A minibinder against a sigma-70 region 4 domain protein

One arginine of the target lies where both helices of a 65-residue minibinder, and the loop between them, meet its surface. The target is an RNA polymerase sigma factor 70 region 4 type 2 domain-containing protein. All structures and effects described here come from computation, with nothing measured by experiment.

Target sequence: MSTRDPADSADRPATAPAPPGPPGQHHGARQQTDQEFSVFYRENIRPLTGFLINHGAGVPVAADIAQEVMTDAYRNWGHITYPKAWVHKAASRELVRKIASVEEPVDDIPEPTSLVPRPDAIAEWEAQHDALHLLRSLPMKQRQAMAWTLAGFTPTDIADHLGLPAENVRANLKKARHAAAAYLKAREEEQ

Starting binder: MDDDDDDELMKIFKLQINLIRKALKAMYKLDKKDDDDDDDDEIMKKLFKKFKEFRKEYEEELKKI

Computed backbone of the complex, before any changes:
């Protein structure tokens, strides 16, 4: 049984995420770093949530992980050179960890009942649902390559941050492209 | 309260699904080109350019939430 050491620190805090440091206790460097973090948080919390949805996370799980990662980023702000890459790496690892601990994913979001009545909305909802199902059918490395690319990282950046060869990243993105093309071609022929 | 948070998360989800849909369609269109001599590097560059465009639009829409 592979258990984590629960008594000592892991990479994450032992308690609930701490709020930003109180104003007025620190002047100069602390206040400047809090302002820098606040700008970073506002610009990145929503895209980071979306990045996790691209990995296959359900919406509540994606939001929880994104918030947890941002809390950790705040606590480590002075040690983070590339904060965008840092939070994406932390979020991706936390999602993989959470998936490994749950056999049945909770990321199947129940379709809203037809509160919104229009046929256009239903058709668009079905198309978006199919796209999500295709994405979730991809192997994890292909989902990662696509998600990181959509988040604005190049294959070289992704390789550096993940410790993988850049050609591995490019190959997985190519495989995702072929799978997407095969899926969408099949859907066209079924019309 | 919590209602605002749920509404925001649903808007993020819908925008994210639209981003995924656009990305998949771009992948399909690039796969349909007849040029079998297309360099894999050239196809990849075109894909990254499209993804960057979609990402910029997506991030602009996220700010409106």
């Amino acid at each position: 049984m592979s258990t984590r050491d629960p008594a000592d620190s892991a990479d994450r805090p032992a308690t609930a995420p701490a709020p930003p440091g109180p104003p007025g206790q620190h002047h100069g460097a602390r206040q400047q770093t809090d302002q820098e973090f606040s700008v970073f948080y506002r610009e990145n919390i929503r895209p980071l949530t979306g990045f996790l949805i691209n990995h296959g996370a359900g919406v509540p799980v994606a939001a929880d992980i994104a918030q947890e990662v941002m809390t950790d980023a705040y606590r480590n702000w002075g040690h983070i050179t590339y904060p965008k890459a840092w939070v994406h790496k932390a979020a991706s690892r936390e999602l993989v960890r959470k998936i490994a601990s749950v056999e049945e994913p909770v990321d199947d979001i129940p379709e809203p009942t037809s509160l919104v009545p229009r046929p256009d909305a239903i058709a668009e909802w079905e198309a978006q649902h199919d796209a999500l199902h295709l994405l979730r059918s991809l192997p994890m490395k292909q989902r990662q390559a696509m998600a990181w690319t959509l988040a604005g990282f190049t294959p070289t950046d992704i390789a550096d941050h993940l410790g993988l060869p850049a050609e591995n990243v490019r190959a997985n993105l190519k495989k995702a492209r072929h799978a997407a093309a095969a899926y969408l071609k099949a859907r066209e022929e079924e019309q | 309260m919590d209602d605002d948070d749920d509404d925001e998360l649903m808007k993020i989800f819908k925008l994210q699904i639209n981003l995924i849909r656009k990305a998949l369609k771009a992948m399909y269109k690039l796969d349909k080109k007849d040029d079998d001599d297309d360099d894999d590097d050239e196809i990849m560059k075109k894909l990254f350019k499209k993804f960057k465009e979609f990402r910029k639009e997506y991030e602009e829409e996220l700010k409106k939430i």

That arginine is R177. The binder's first helix runs from target R46 past N54 and L132 to R177, and its second helix returns across target L173, P155 and L150. Each mutant is made from, and compared with, the parent sequence, meaning the best design so far.

When I17Y is introduced into the parent sequence, predicted binding declines. Binder I17, on the first helix, rests against target Q128 and L132. Tyrosine keeps L132, trades Q128 for W125, H129 and A131, and hydrogen bonds to the H129 backbone. Meanwhile, binder F13 leaves target I109 and binder Q16 stops packing against target N54, so the larger ring may gain its contacts at its neighbours' expense. I17 stays.

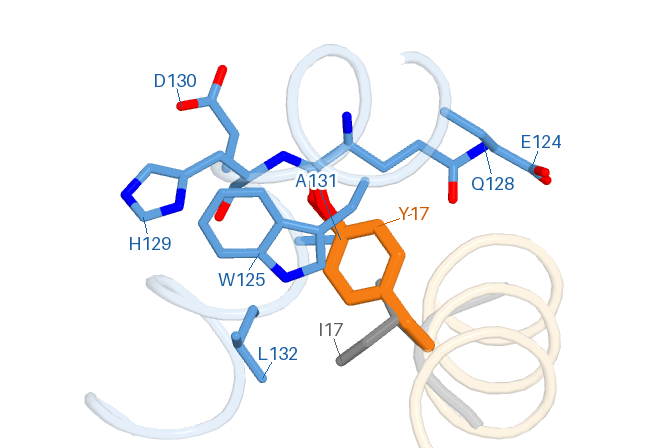
I17Y beside target W125, Q128, H129 and L132, with the old side chain gray, the new one orange and target residues blue. The close-ups each come from a single predicted structure, whose polar contacts are dashed; the discussion ignores those that don't recur across predictions.

Under E8D, K14R, L19R and M27K together, modelled affinity falls sharply. In the parent's first helix, E8 forms a salt bridge with target R46, K14 grazes target Q128, L19 lies on target L150, and M27 sits among target M146, A176, R177 and A180. The mutant cannot be placed reliably on the target. Putting charges into two largely nonpolar contacts is a plausible cause, though no change is isolated. None is kept.

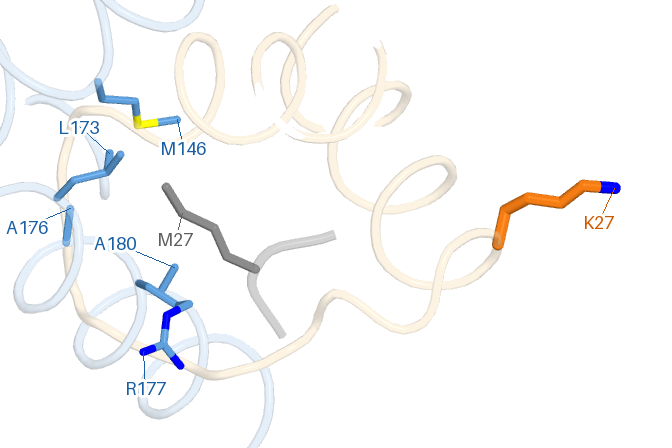
M27K laid onto the earlier design's pose, near target M146, A176, R177 and A180.

The computed reading on Q16H, L24V, M27F and L47T is probably no real difference. Like the glutamine it replaces, binder H16 touches target G50, I53 and N54 and hydrogen bonds to N54, and it adds a bond to the G50 backbone. Binder F27 keeps the methionine's partners, suggesting that this pocket accepts another large hydrophobic group. The smaller V24 retains target L134, loses A131 and M146, and picks up L184. Binder position 47 makes no lasting contact either way. Small gains and losses could be cancelling, and the parent is retained.

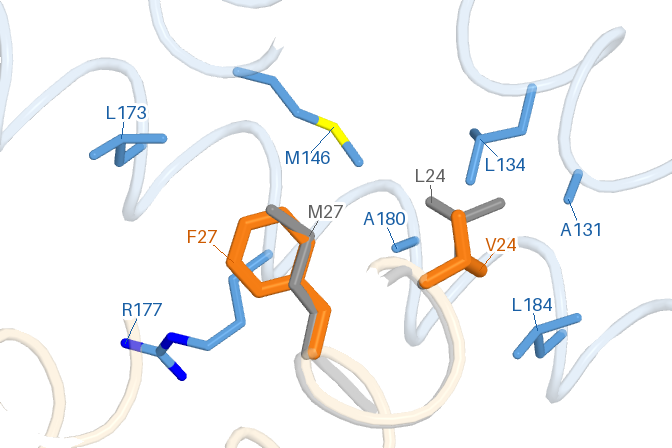
M27F and L24V among target L134, M146, R177, A180 and L184.

When F13D is introduced, binding is predicted to weaken. The ring of binder F13 spans a hydrophobic patch formed by target I53, V59, I109 and L132, whereas aspartate reaches only V59. A short, charged side chain probably covers too little of this patch and gives up water without finding a polar partner. F13 stays.

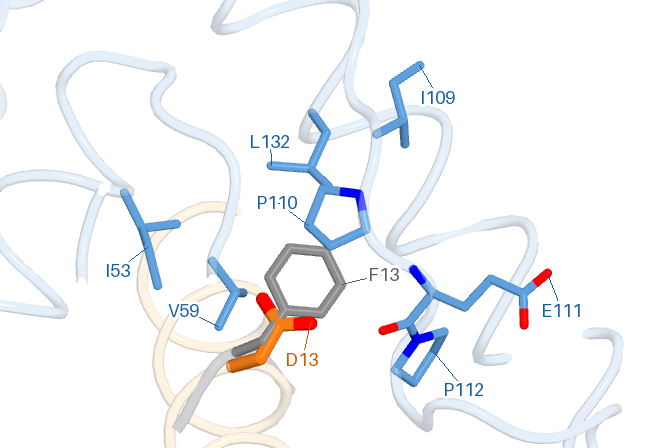
F13D near target I53, V59, I109 and L132.

Under D4L, predicted affinity moves upward. Binder D4, in the loop ahead of the first helix, has no settled partner, but leucine lies against target I45. Binder D2 also gains a backbone hydrogen bond with target Y41, while binder F13 loses target I109 and binder L62 loses its backbone bond with target R46. A nonpolar anchor for this acidic tail seems to outweigh those losses. D4L joins the parent sequence.

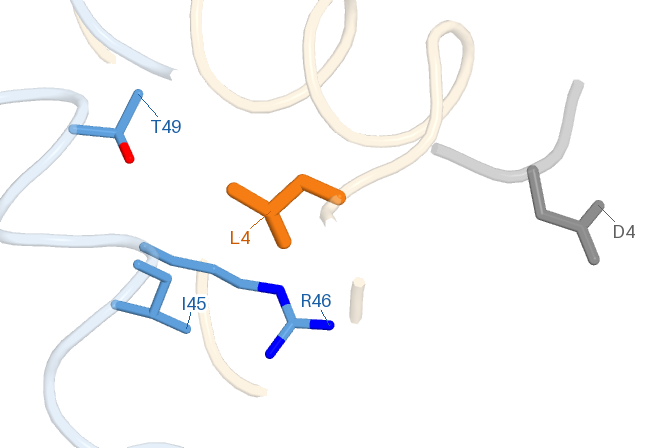
D4L near target I45, R46 and T49, with the old binder laid onto the new pose.

For K63E, the prediction is probably no real change in affinity. Binder position 63 lies near the end of the second helix, where neither lysine nor glutamate holds a contact with the target. That likely explains why reversing the charge matters so little. The parent keeps K63.

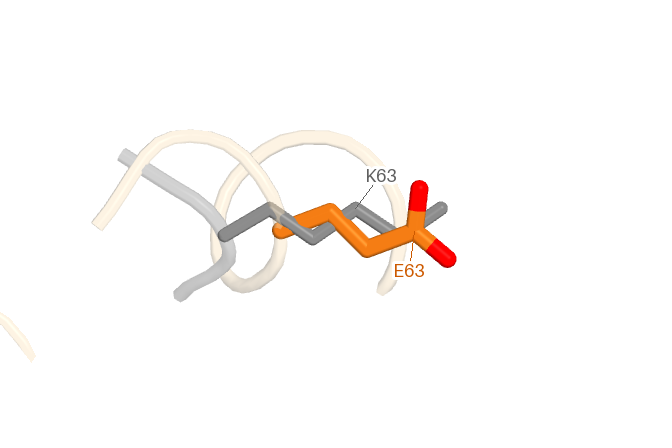
K63E, with no target residue close enough to be drawn.

When D31F enters the parent sequence, modelled binding declines. Binder D31, in the loop between the helices, forms a salt bridge with target R177 and a hydrogen bond with H178, and lies against H178 and A181. Phenylalanine preserves the packing but can make neither polar interaction, and binder L24 also loses target M146. Charge pairing appears more useful here than added nonpolar surface, and D31 stays.

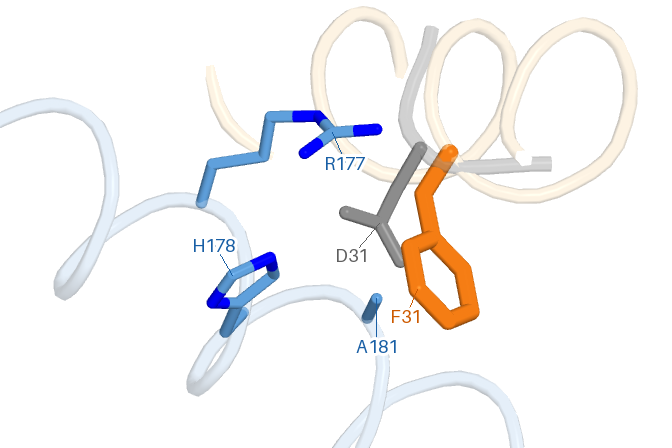
D31F beside target R177, H178 and A181.

Under M27E, computed affinity drops steeply. Binder M27 fits among target M146, A176, R177 and A180, but glutamate keeps only R177, touching it and hydrogen bonding to its backbone. An acid might look like a good match for that arginine, yet no salt bridge forms. The surroundings are mostly nonpolar, so burying a carboxylate there is probably costly. The change is dropped.

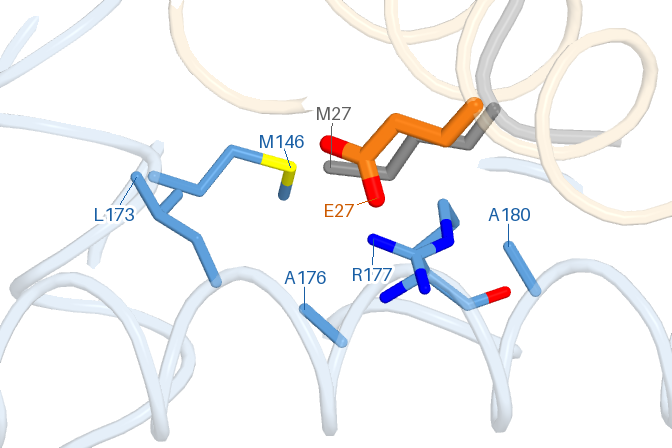
M27E among target M146, L173, A176, R177 and A180.

The reading on Y28E is probably no real difference in predicted binding. Binder Y28, late in the first helix, covers target A181, L184, K185 and E188 and hydrogen bonds to E188. Glutamate retains A181 and L184 but brings a like charge close to E188. Elsewhere, binder D3 and D31 gain packing against target Q67 and R177 respectively, and binder M27 loses target A180. The contacts do not clearly explain the even result. Y28 remains.

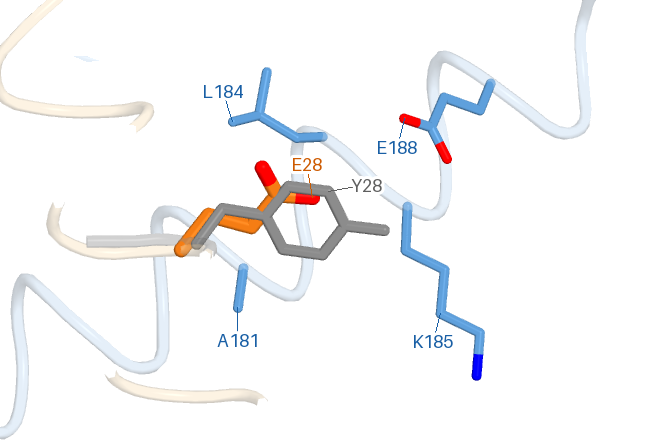
Y28E beside target A181, L184, K185 and E188.

When I17V, L19I, A23M and R55N are introduced together, predicted binding declines sharply. Binder V17 still meets target Q128 and L132, binder I19 and M23 still meet target L150, and M23 adds target M146. On the binder's second helix, N55 gives up the arginine's contacts with target A151 and G152 to touch L150 and hydrogen bond to its backbone. Binder E59 gains a salt bridge with target K84, while binder L24 loses target M146. Crowding by the new methionine is possible, but the contacts do not account for so large a loss. All four changes are dropped.

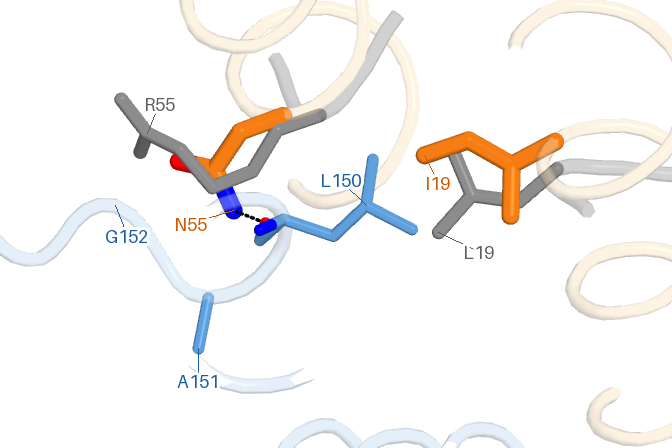
R55N and L19I near target L150, A151 and G152.

Under Q16M, I17V, I20V and L62F, expected affinity moves downward. Binder M16 adds target N54 to the G50 and I53 contacts that Q16 makes in this parent. Binder V17 keeps target Q128 but loses L132, and binder V20 shifts from target N54 to L135. Binder F62 lies on target R46 and P47 as leucine does, and binder R21 gains target A131. Shortening two isoleucines may loosen the middle of the first helix, although the changes cannot be separated. The parent stands.

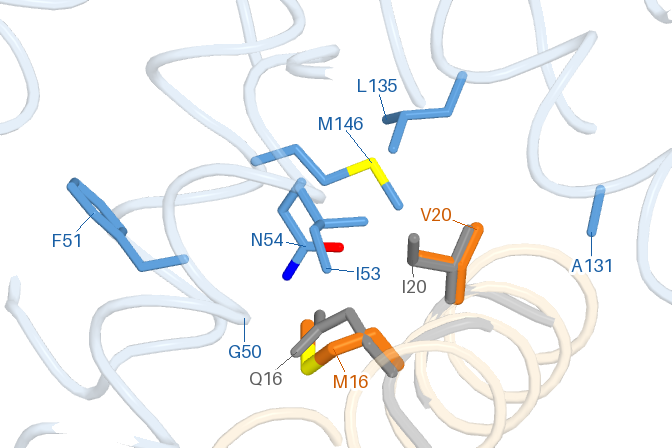
Q16M and I20V near target G50, I53, N54 and L135.

For L24P, the calculation points to a large loss in affinity. Binder L24 nestles among target A131, L134, M146 and A180, and with proline there no dependable bound arrangement emerges. Proline lacks the backbone NH needed for helical hydrogen bonding, so it probably distorts the first helix as well as removing a hydrophobic contact. It is not kept.

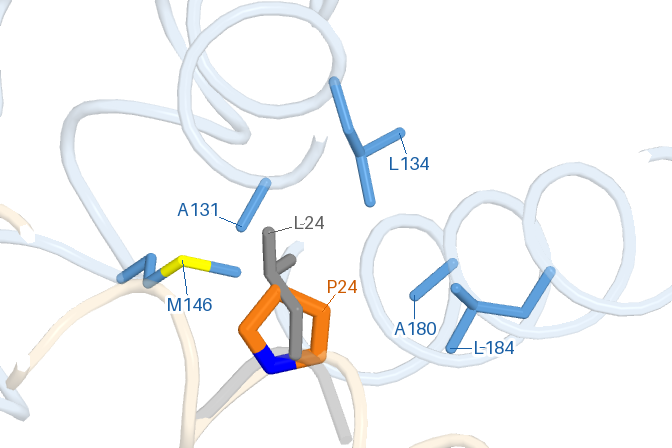
L24P among target A131, L134, M146, A180 and L184.

When F13R, Q16R, L19W and R21K are introduced, modelled binding becomes far weaker. In the parent, binder F13 contacts target I53, V59, W125 and L132, binder Q16 lies on target G50 and I53, and binder L19 on target L150. Binder R21 only brushes the target around A127 and Q128. The mutant's placement is too uncertain to give new contacts. Two long cations facing a largely nonpolar surface may be responsible, though the bulky tryptophan could contribute. None is carried forward.

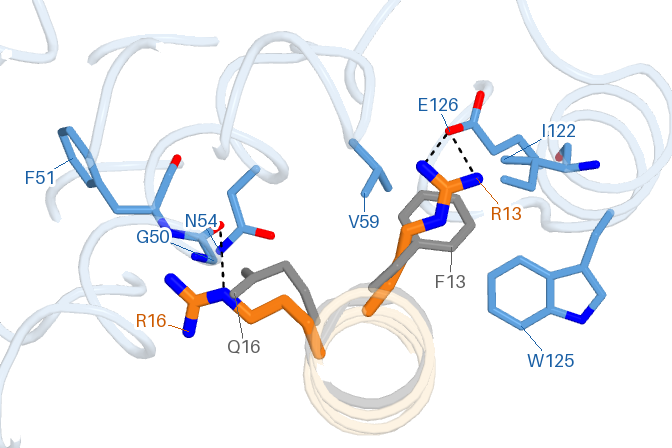
F13R and Q16R near target G50, N54, V59 and W125.

Under Q16M, L19M, D31W and F48W, predicted affinity falls a long way. Binder M16 again adds target N54, and binder M19 keeps target L150. Binder W31 rests on target H178 and A181 but forfeits the R177 salt bridge and the H178 hydrogen bond. On the binder's second helix, W48 keeps target T149 and P155 while exchanging L173 for F153 and T154. Binder L24 also loses target M146. The resemblance to D31F suggests that position 31 explains part of the loss, with the rest unassigned. The parent is unchanged.

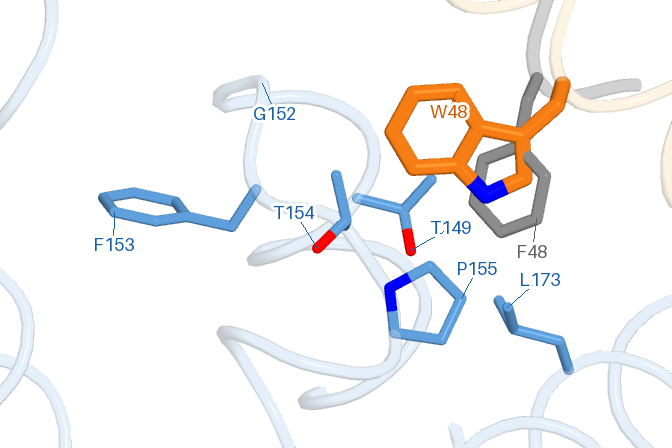
F48W beside target T149, F153, T154, P155 and L173.

The computed reading on M27R is probably a severe loss in affinity. Methionine at this binder position occupies the pocket of target M146, A176, R177 and A180, while the arginine mutant finds no reliable position on the target. It would likely put a positive charge in nonpolar surroundings next to target R177. Together with M27E and the mutants containing M27K and M27F, this suggests a pocket that tolerates a new shape but neither charge. M27 stays.

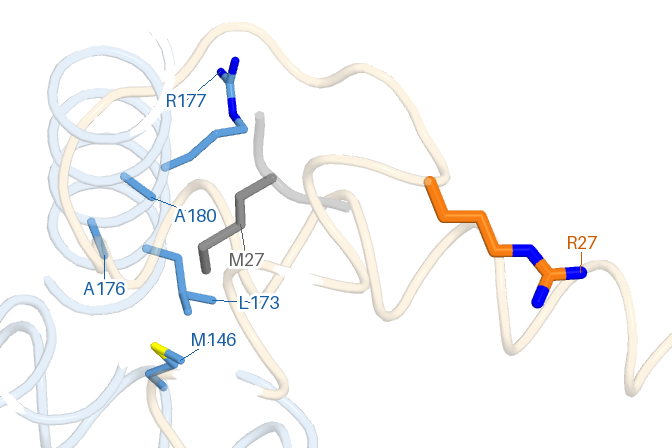
M27R laid onto the earlier design's pose, near target M146, A176, R177 and A180.

When D2K, D3K, Q16D and L24F are introduced, predicted binding improves. Binder F24 keeps target A131, L134, M146 and A180 and extends to L135 and L138, plausibly filling this hydrophobic hollow better than leucine. Binder D16 retains target G50 and I53 and adds packing and a hydrogen bond with N54. In the binder's tail, K2 preserves the backbone bond with target Y41, and K3 settles against target Q67, which aspartate only skims. Binder F13, I20 and R21 gain target I109, L135 and A127 respectively. No single change can take the credit, and all four are kept.

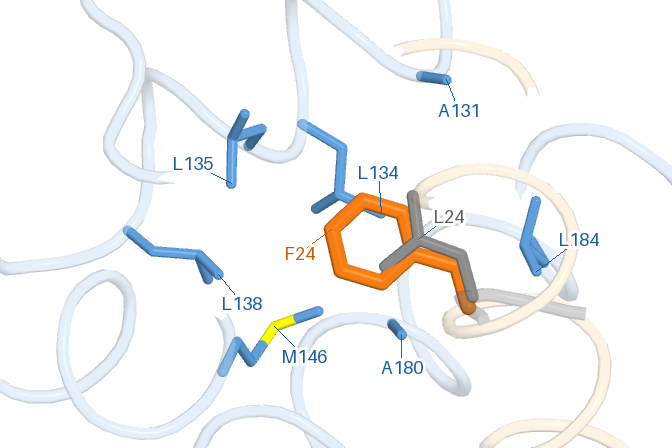
L24F among target A131, L134, L135, L138, M146 and A180.

The best design overall carries D2K, D3K, D4L, Q16D and L24F. It is predicted to bind far better than the starting binder, and its interface is modelled with confidence.

Final binder: MKKLDDDELMKIFKLDINLIRKAFKAMYKLDKKDDDDDDDDEIMKKLFKKFKEFRKEYEEELKKI

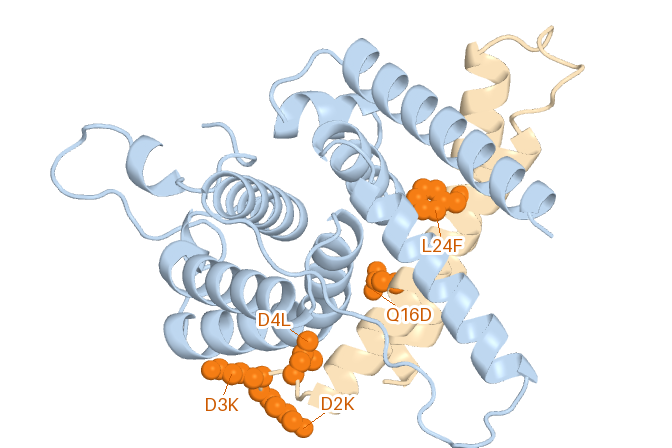
The whole final complex, with the target pale blue, the binder pale orange and side chains that differ from the start as orange spheres.

Against this target, the predictions favor a hydrophobic face along the binder's first helix. That means an aromatic ring at position 13 for target I53 and V59, isoleucine over tyrosine at 17, and a large uncharged side chain such as methionine at 27 for the pocket between target M146 and A180. Phenylalanine at binder position 24 and a hydrogen-bonding partner for target N54 at position 16 also look suitable, though that support comes from combined changes. In the binder's loops, leucine is favored at 4 against target I45, and aspartate at 31 against target R177 and H178. On the second helix, binder F48, F51 and L62 supply further nonpolar contacts whose separate worth is untested, while binder positions 28 and 63 accept glutamate without benefit. The predictions argue against charge at binder positions 13 and 27, proline at 24, and trading the salt bridge at 31 for aromatic bulk.